# An antibody Fv against a Lactobacillaceae prephenate dehydratase

The starting design was an antibody Fv whose heavy and light chains sat together over a short stretch of helix and loop on a prephenate dehydratase from Lactobacillaceae, with the heavy chain reaching onto the neighbouring strands. All structures and outcomes described here were computed, with each effect judged by comparing predicted interfaces, and none was measured.

Target sequence: MQIHTLGPKTTDSYNAYQYACQHLEGVRKYDVSLHPSFQDIYAKLDQYHGDLFLVPVAYRNSDGTNWTDNNLIFGQQLSIVNCFHLPLRTMVLVQNKNCQNGRSIIHPSTIGILNNCLPTIDTQKIKFVTSKPLALSTFLEQHFQFGIFSYGDFEPHDTDQYQILTRLNPHMIWCLYQIK

Starting design: VH: EVKLHQSGAELVNPGASVKISCKAPGYTSRFSVFEWVKQRPGHGLEWIGEIMTILEVINYNEKFKDKATFTADTSSNTAYMQLSSLTSDDSAVYYCAKPNIKYWGQGTTVTVSS VL: DIELTQSPSSMYASLGERVTITCKASQDIENLFNWFQQKPGKSPKTLIYHASKLMDGVPSRFSGSGSGQDYSLIISSLEFEDMGIYYCLQLRGKIDTFGGGTKLELK

Residues are numbered sequentially along each chain, without a standard antibody scheme. Antibody residues are labelled heavy or light.

The centre of the site was charged. The target's R28 and K29 met heavy E35, heavy E50 and light D96, while the target's E25 paired with heavy K98. On one flank, heavy F31 and heavy L55 rested against the strand carrying the target's V81. On the other, light L32 and light H50 lay against the helix around the target's Q22. Each variant was made from the best design so far, called the working design, and compared with it.

## 1. Heavy chain, N to D at position 100

Heavy N100, in CDR-H3, made hydrogen bonds to the target's R28 and to the backbone of its Q22. With aspartate in its place, predicted binding was far weaker, and the change was dropped.

The variant could not be placed reliably on the target. Aspartate might seem a good partner for arginine, but it lacks the amide group with which asparagine donates a hydrogen bond to a backbone carbonyl. Losing that donor, and adding negative charge near the target's E25, probably outweighed any attraction.

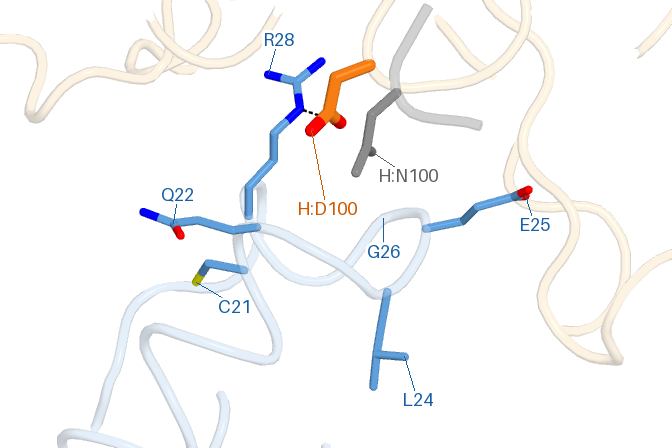
Heavy N to D at position 100, with the old side chain in gray, the new one in orange and target residues, including Q22, E25 and R28, in blue. Only one of the repeated predictions is pictured each time, with dashes for its possible hydrogen bonds; the text goes by what most predictions agree on, which may be fewer bonds.

## 2. Heavy chain, E to R at position 35

Heavy E35, in CDR-H1, formed a salt bridge with the target's R28. The arginine variant ranked far lower and was set aside.

No dependable binding arrangement emerged. The likely cause was a long, positively charged side chain directed toward the target's R28 and K29, bringing both repulsion and crowding.

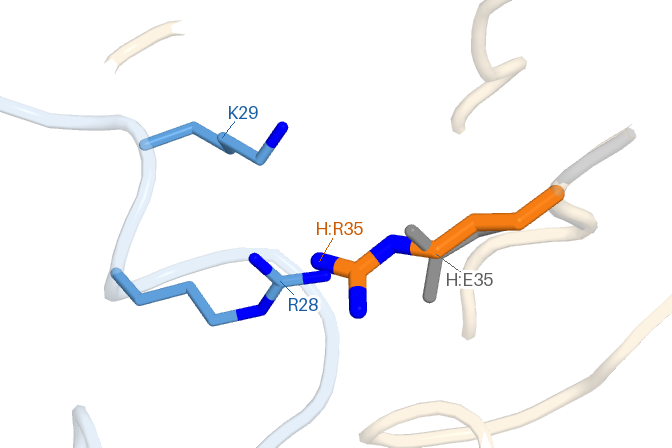
Heavy R for E at position 35, overlaid on the earlier design's pose beside the target's R28 and K29.

## 3. Light chain, L to Y at position 91

Light L91, in CDR-L3, lay against the target's R28 and hydrogen-bonded to it through its own backbone. Tyrosine made the design a much poorer predicted binder, so leucine stayed.

The position of the Fv on the target became uncertain. Although tyrosine can stack against arginine, its ring may have been too large here, displacing R28 or the backbone that held it.

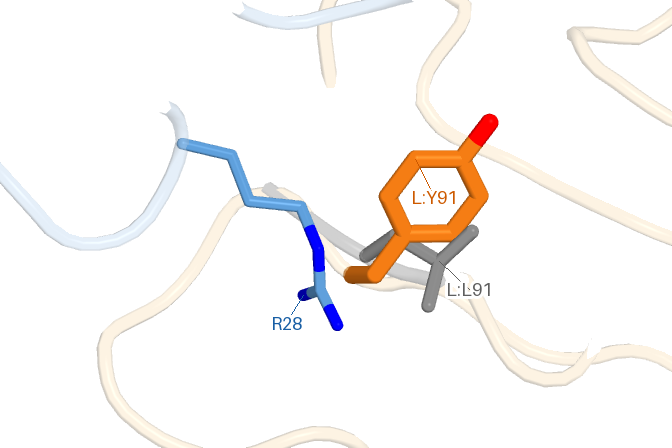
Light Y for L at position 91, overlaid on the earlier design's pose next to the target's R28.

## 4. Light chain, H to D at position 50

Light H50, in CDR-L2, touched the target's Q22 and H23 and made a hydrogen bond to the Q22 backbone. Aspartate left predicted binding about the same, and the working design kept histidine.

The new side chain only grazed Q22. That the histidine's contacts could go at so little cost suggests this edge of the interface contributed little.

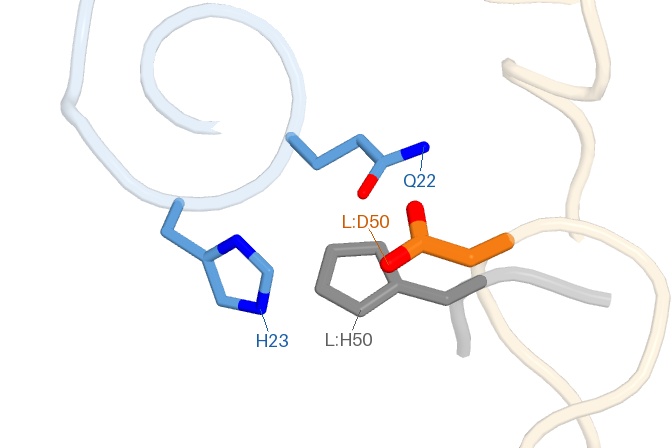
Light H to D at position 50, with the target's Q22 and H23.

## 5. Heavy chain, E to I at position 35

Heavy E35, still paired with the target's R28, was next exchanged for a branched, nonpolar side chain. The modelled interface improved, and this variant became the working design.

Isoleucine made only marginal contact with R28, and a backbone hydrogen bond from heavy V33 to the target's E25 also disappeared, so the contacts did not explain the gain. Perhaps glutamate was costly to bury when light D96 already supplied a counter-charge for R28. A neutral side chain would avoid that cost without the repulsion expected from arginine.

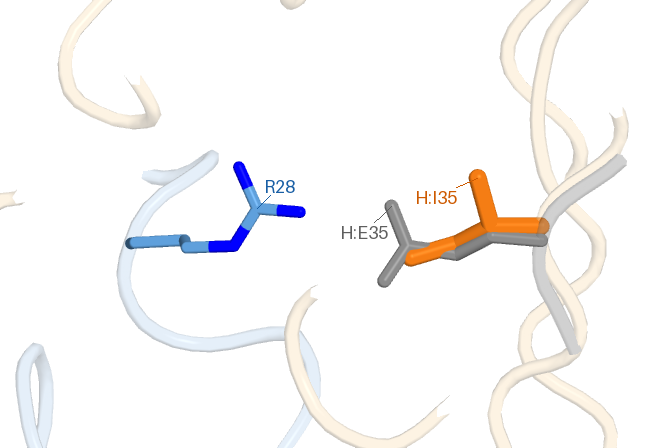
Heavy E to I at position 35, with the target's R28.

## 6. Light chain, D to Y at position 96

Light D96, in CDR-L3, formed salt bridges with the target's R28 and K29. Tyrosine here was expected to reduce affinity sharply and was not retained.

The prediction no longer settled on a convincing complex. Lost charge and added bulk were both plausible causes, and this variant alone could not separate them.

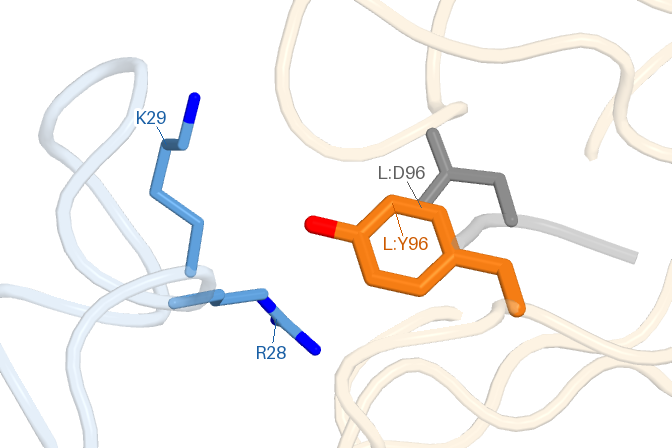
Light D to Y at position 96, with the target's R28 and K29.

## 7. Light chain, D to T at position 96

Threonine, a small polar residue, was then tried in place of the same aspartate that bridged the target's R28 and K29. The modelled interface deteriorated badly, and light D96 remained.

Again there was no reliable placement. Since a small and a large neutral residue fared alike, the missing negative charge was the likelier cause. That charge may have mattered all the more with heavy E35 already replaced.

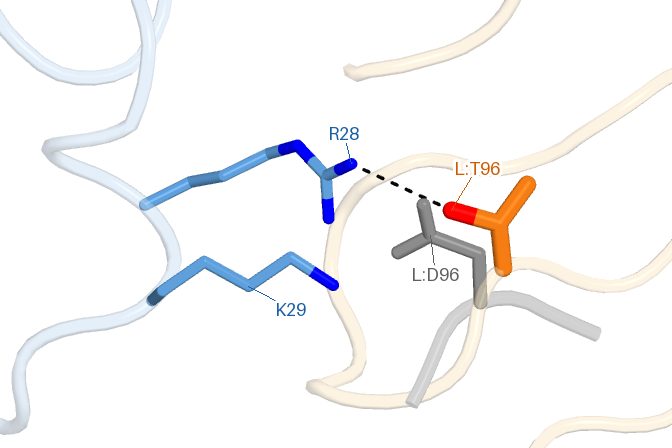
Light D to T at position 96, with the target's R28 and K29.

## 8. Heavy chain, F to L at position 31

In the working design, heavy F31 of CDR-H1 nestled among the target's E25, V27, V81, N82 and L176. Predicted binding was stronger with leucine, and the change was carried forward.

Leucine contacted the target's L24, E25, V81 and N82. The backbone hydrogen bond between heavy V33 and the target's E25 returned, while a hydrogen bond from light R92 to the target's Y17 was lost. A smaller, more flexible hydrophobic side chain may have let the loop settle more comfortably between the target's loop and strand.

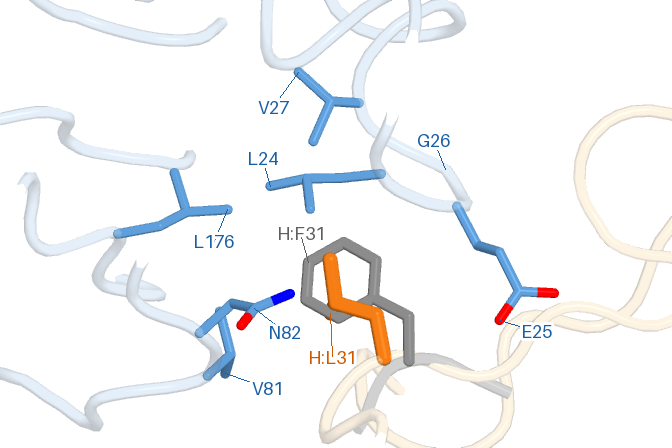
Heavy F to L at position 31, among target residues including L24, E25, V27, V81, N82 and L176.

## 9. Heavy chain, L to Y at position 31

The newly placed heavy L31 touched the target's L24, E25, V81 and N82. With tyrosine, the design ranked far lower, and leucine was kept.

Tyrosine stayed against V81 and N82 and gained a hydrogen bond to the V81 backbone, but lost contact with L24 and E25. Phenylalanine had been tolerated, so the ring alone was unlikely to be responsible. The hydroxyl's extra length and polarity probably suited this largely hydrophobic recess poorly.

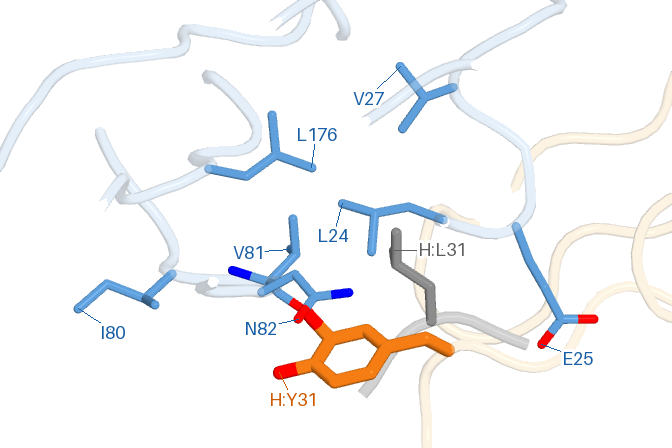
Heavy L to Y at position 31, among target residues including L24, E25, V81 and N82.

## 10. Heavy chain, P to E at position 99

Heavy P99, in CDR-H3, rested against the target's E25. Glutamate gave a better predicted binder, which took over as the working design.

The new residue kept that contact and added a hydrogen bond to E25 through its own backbone, even though it brought like charges close together. Proline has no backbone NH to donate, so the gain plausibly came from removing proline more than from adding an acid. No other residue was tried here to test that reading.

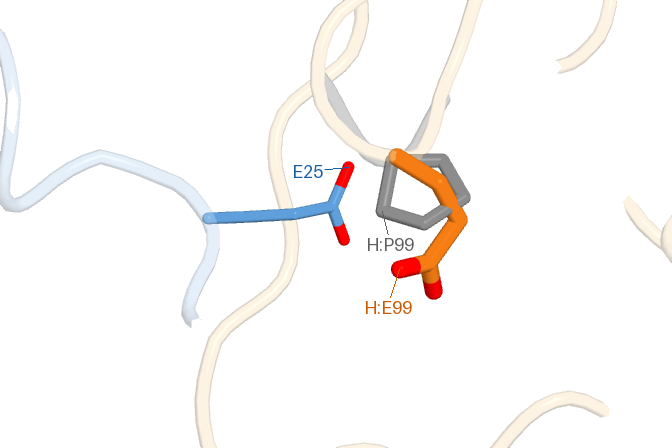
Heavy P to E at position 99, with the target's E25.

## 11. Heavy chain, L to I at position 55

Heavy L55, in CDR-H2, lay against the target's Y30, V81 and Q178, with a backbone hydrogen bond to Q178. The isoleucine variant ranked about level and was not adopted.

It kept contact with V81 and Q178 but lost Y30 and the hydrogen bond. Nearby, heavy L31 gained a backbone-to-backbone hydrogen bond with the target's V81 while leaving L24 and N82, and heavy R30 drew away from V81. These shifts may have roughly cancelled.

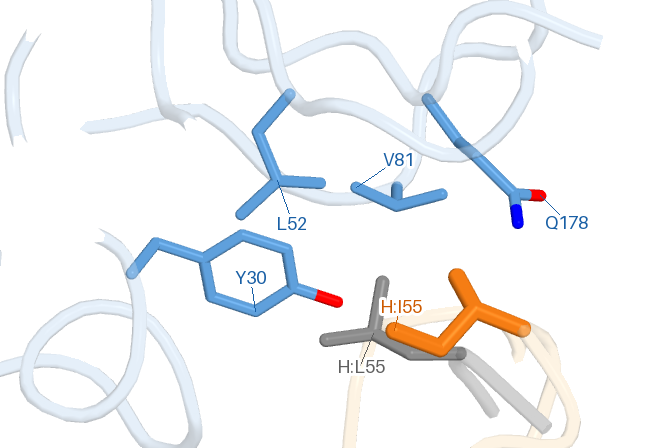
Heavy L to I at position 55, with the target's Y30, L52, V81 and Q178.

## 12. Heavy chain, R to T at position 30

Heavy R30, in CDR-H1, leaned on the target's V81 and N82. Threonine was expected to leave affinity essentially unchanged, and arginine stayed.

The shorter side chain made no persistent contact with the target, which suggests that the arginine's packing had been incidental.

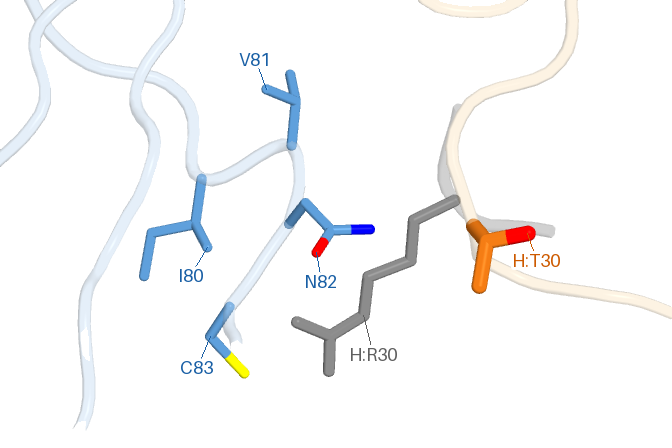
Heavy R to T at position 30, beside the target's I80, V81, N82 and C83.

## 13. Light chain, I to R at position 95

Light I95, in CDR-L3, only brushed the target's K29. With arginine the modelled interface was neither better nor worse, so the working design stood.

Arginine had no lasting contact with the target. It probably pointed away from the basic patch, which would explain why a positive charge was tolerated right beside light D96.

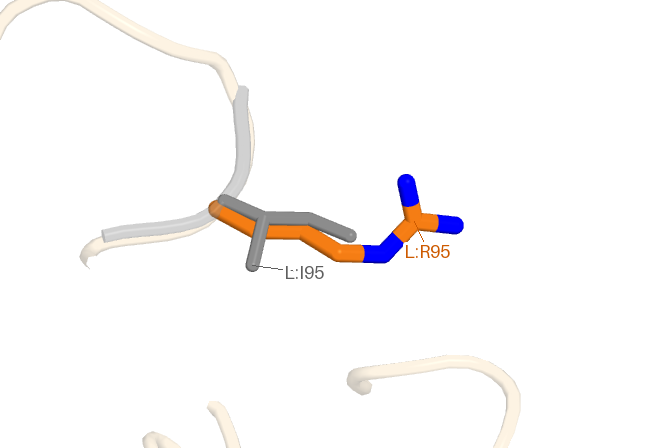
Light I to R at position 95, with no target residue near enough to be drawn.

## 14. Heavy chain, L to F at position 55

Heavy L55, with its contacts to the target's Y30, V81 and Q178 and its backbone hydrogen bond to Q178, was changed to an aromatic residue. Predicted binding hardly moved, and leucine was retained.

Like isoleucine, phenylalanine touched only V81 and Q178. Elsewhere, heavy E50 gained a salt bridge with the target's R28, heavy W47 met the target's K29, and the light G93 backbone hydrogen-bonded to K29, while heavy L31 lost the target's N82. The added contacts brought no net benefit, and the position appeared to accept hydrophobic side chains of several shapes.

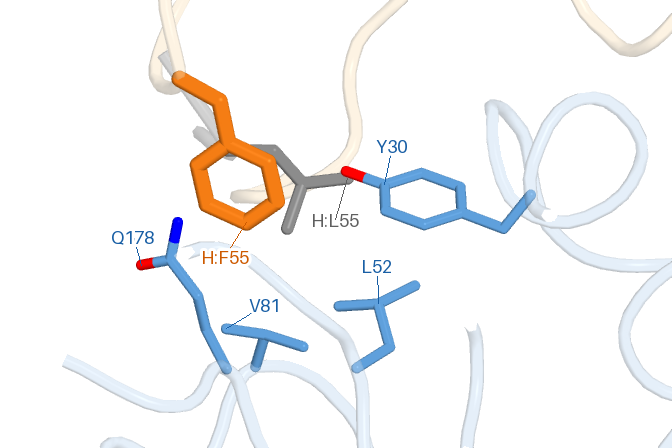
Heavy L to F at position 55, with the target's Y30, L52, V81 and Q178.

## 15. Heavy chain, K to D at position 98

Heavy K98, in CDR-H3, formed a salt bridge with the target's E25. Reversing its charge made predicted binding far weaker, and the change was discarded.

No trustworthy complex was obtained. Aspartate removed the counter-charge for E25 and put another acid next to heavy E99, probably making the whole pocket repulsive.

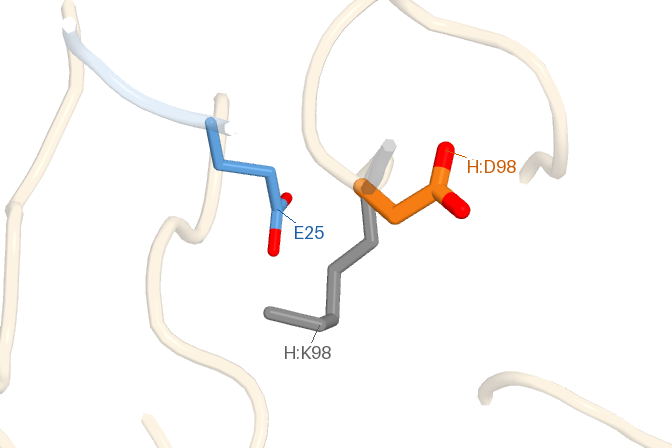
Heavy D for K at position 98, overlaid on the earlier design's pose near the target's E25.

## The final design

The best design was variant 10, with three heavy-chain changes: E to I at position 35, F to L at position 31 and P to E at position 99. It ranked far higher than the start, and its interface was predicted with confidence.

Final design: VH: EVKLHQSGAELVNPGASVKISCKAPGYTSRLSVFIWVKQRPGHGLEWIGEIMTILEVINYNEKFKDKATFTADTSSNTAYMQLSSLTSDDSAVYYCAKENIKYWGQGTTVTVSS VL: DIELTQSPSSMYASLGERVTITCKASQDIENLFNWFQQKPGKSPKTLIYHASKLMDGVPSRFSGSGSGQDYSLIISSLEFEDMGIYYCLQLRGKIDTFGGGTKLELK

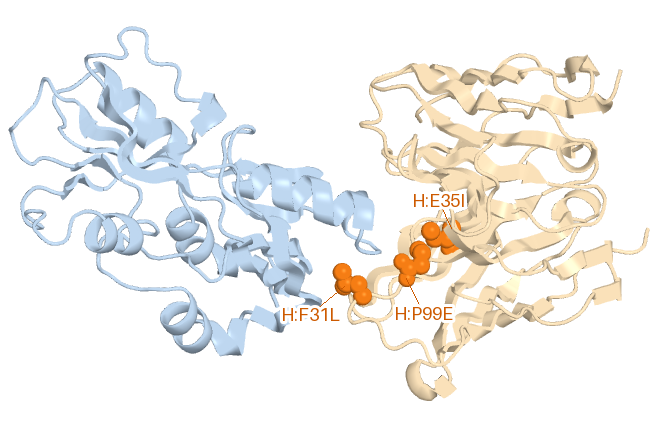
The whole final complex, with the target in pale blue, the Fv in pale orange and the side chains that differ from the start as orange spheres.

## What this target wants from a binder

The predictions favored a binder that met the target's E25, R28 and K29 with well-placed partners: a positive side chain at heavy 98, a negative one at light 96, and asparagine at heavy 100 to link R28 with the Q22 backbone. Heavy E50 also paired with K29, though it was never varied. More acid near R28 was not automatically better, since heavy 35 did best with nonpolar isoleucine. At heavy 99, glutamate was preferred to proline, possibly for its free backbone NH.

Around this core, the predictions favored leucine at heavy 31, against the target's L24 and V81, and leucine over tyrosine at light 91, against R28. Heavy 55 accepted each hydrophobic residue tried, while heavy 30, light 50 and light 95 were indifferent to the changes made. The changes to avoid, by these predictions, were a positive charge at heavy 35, aspartate at heavy 98 or 100, loss of the acid at light 96, and tyrosine at heavy 31 or light 91.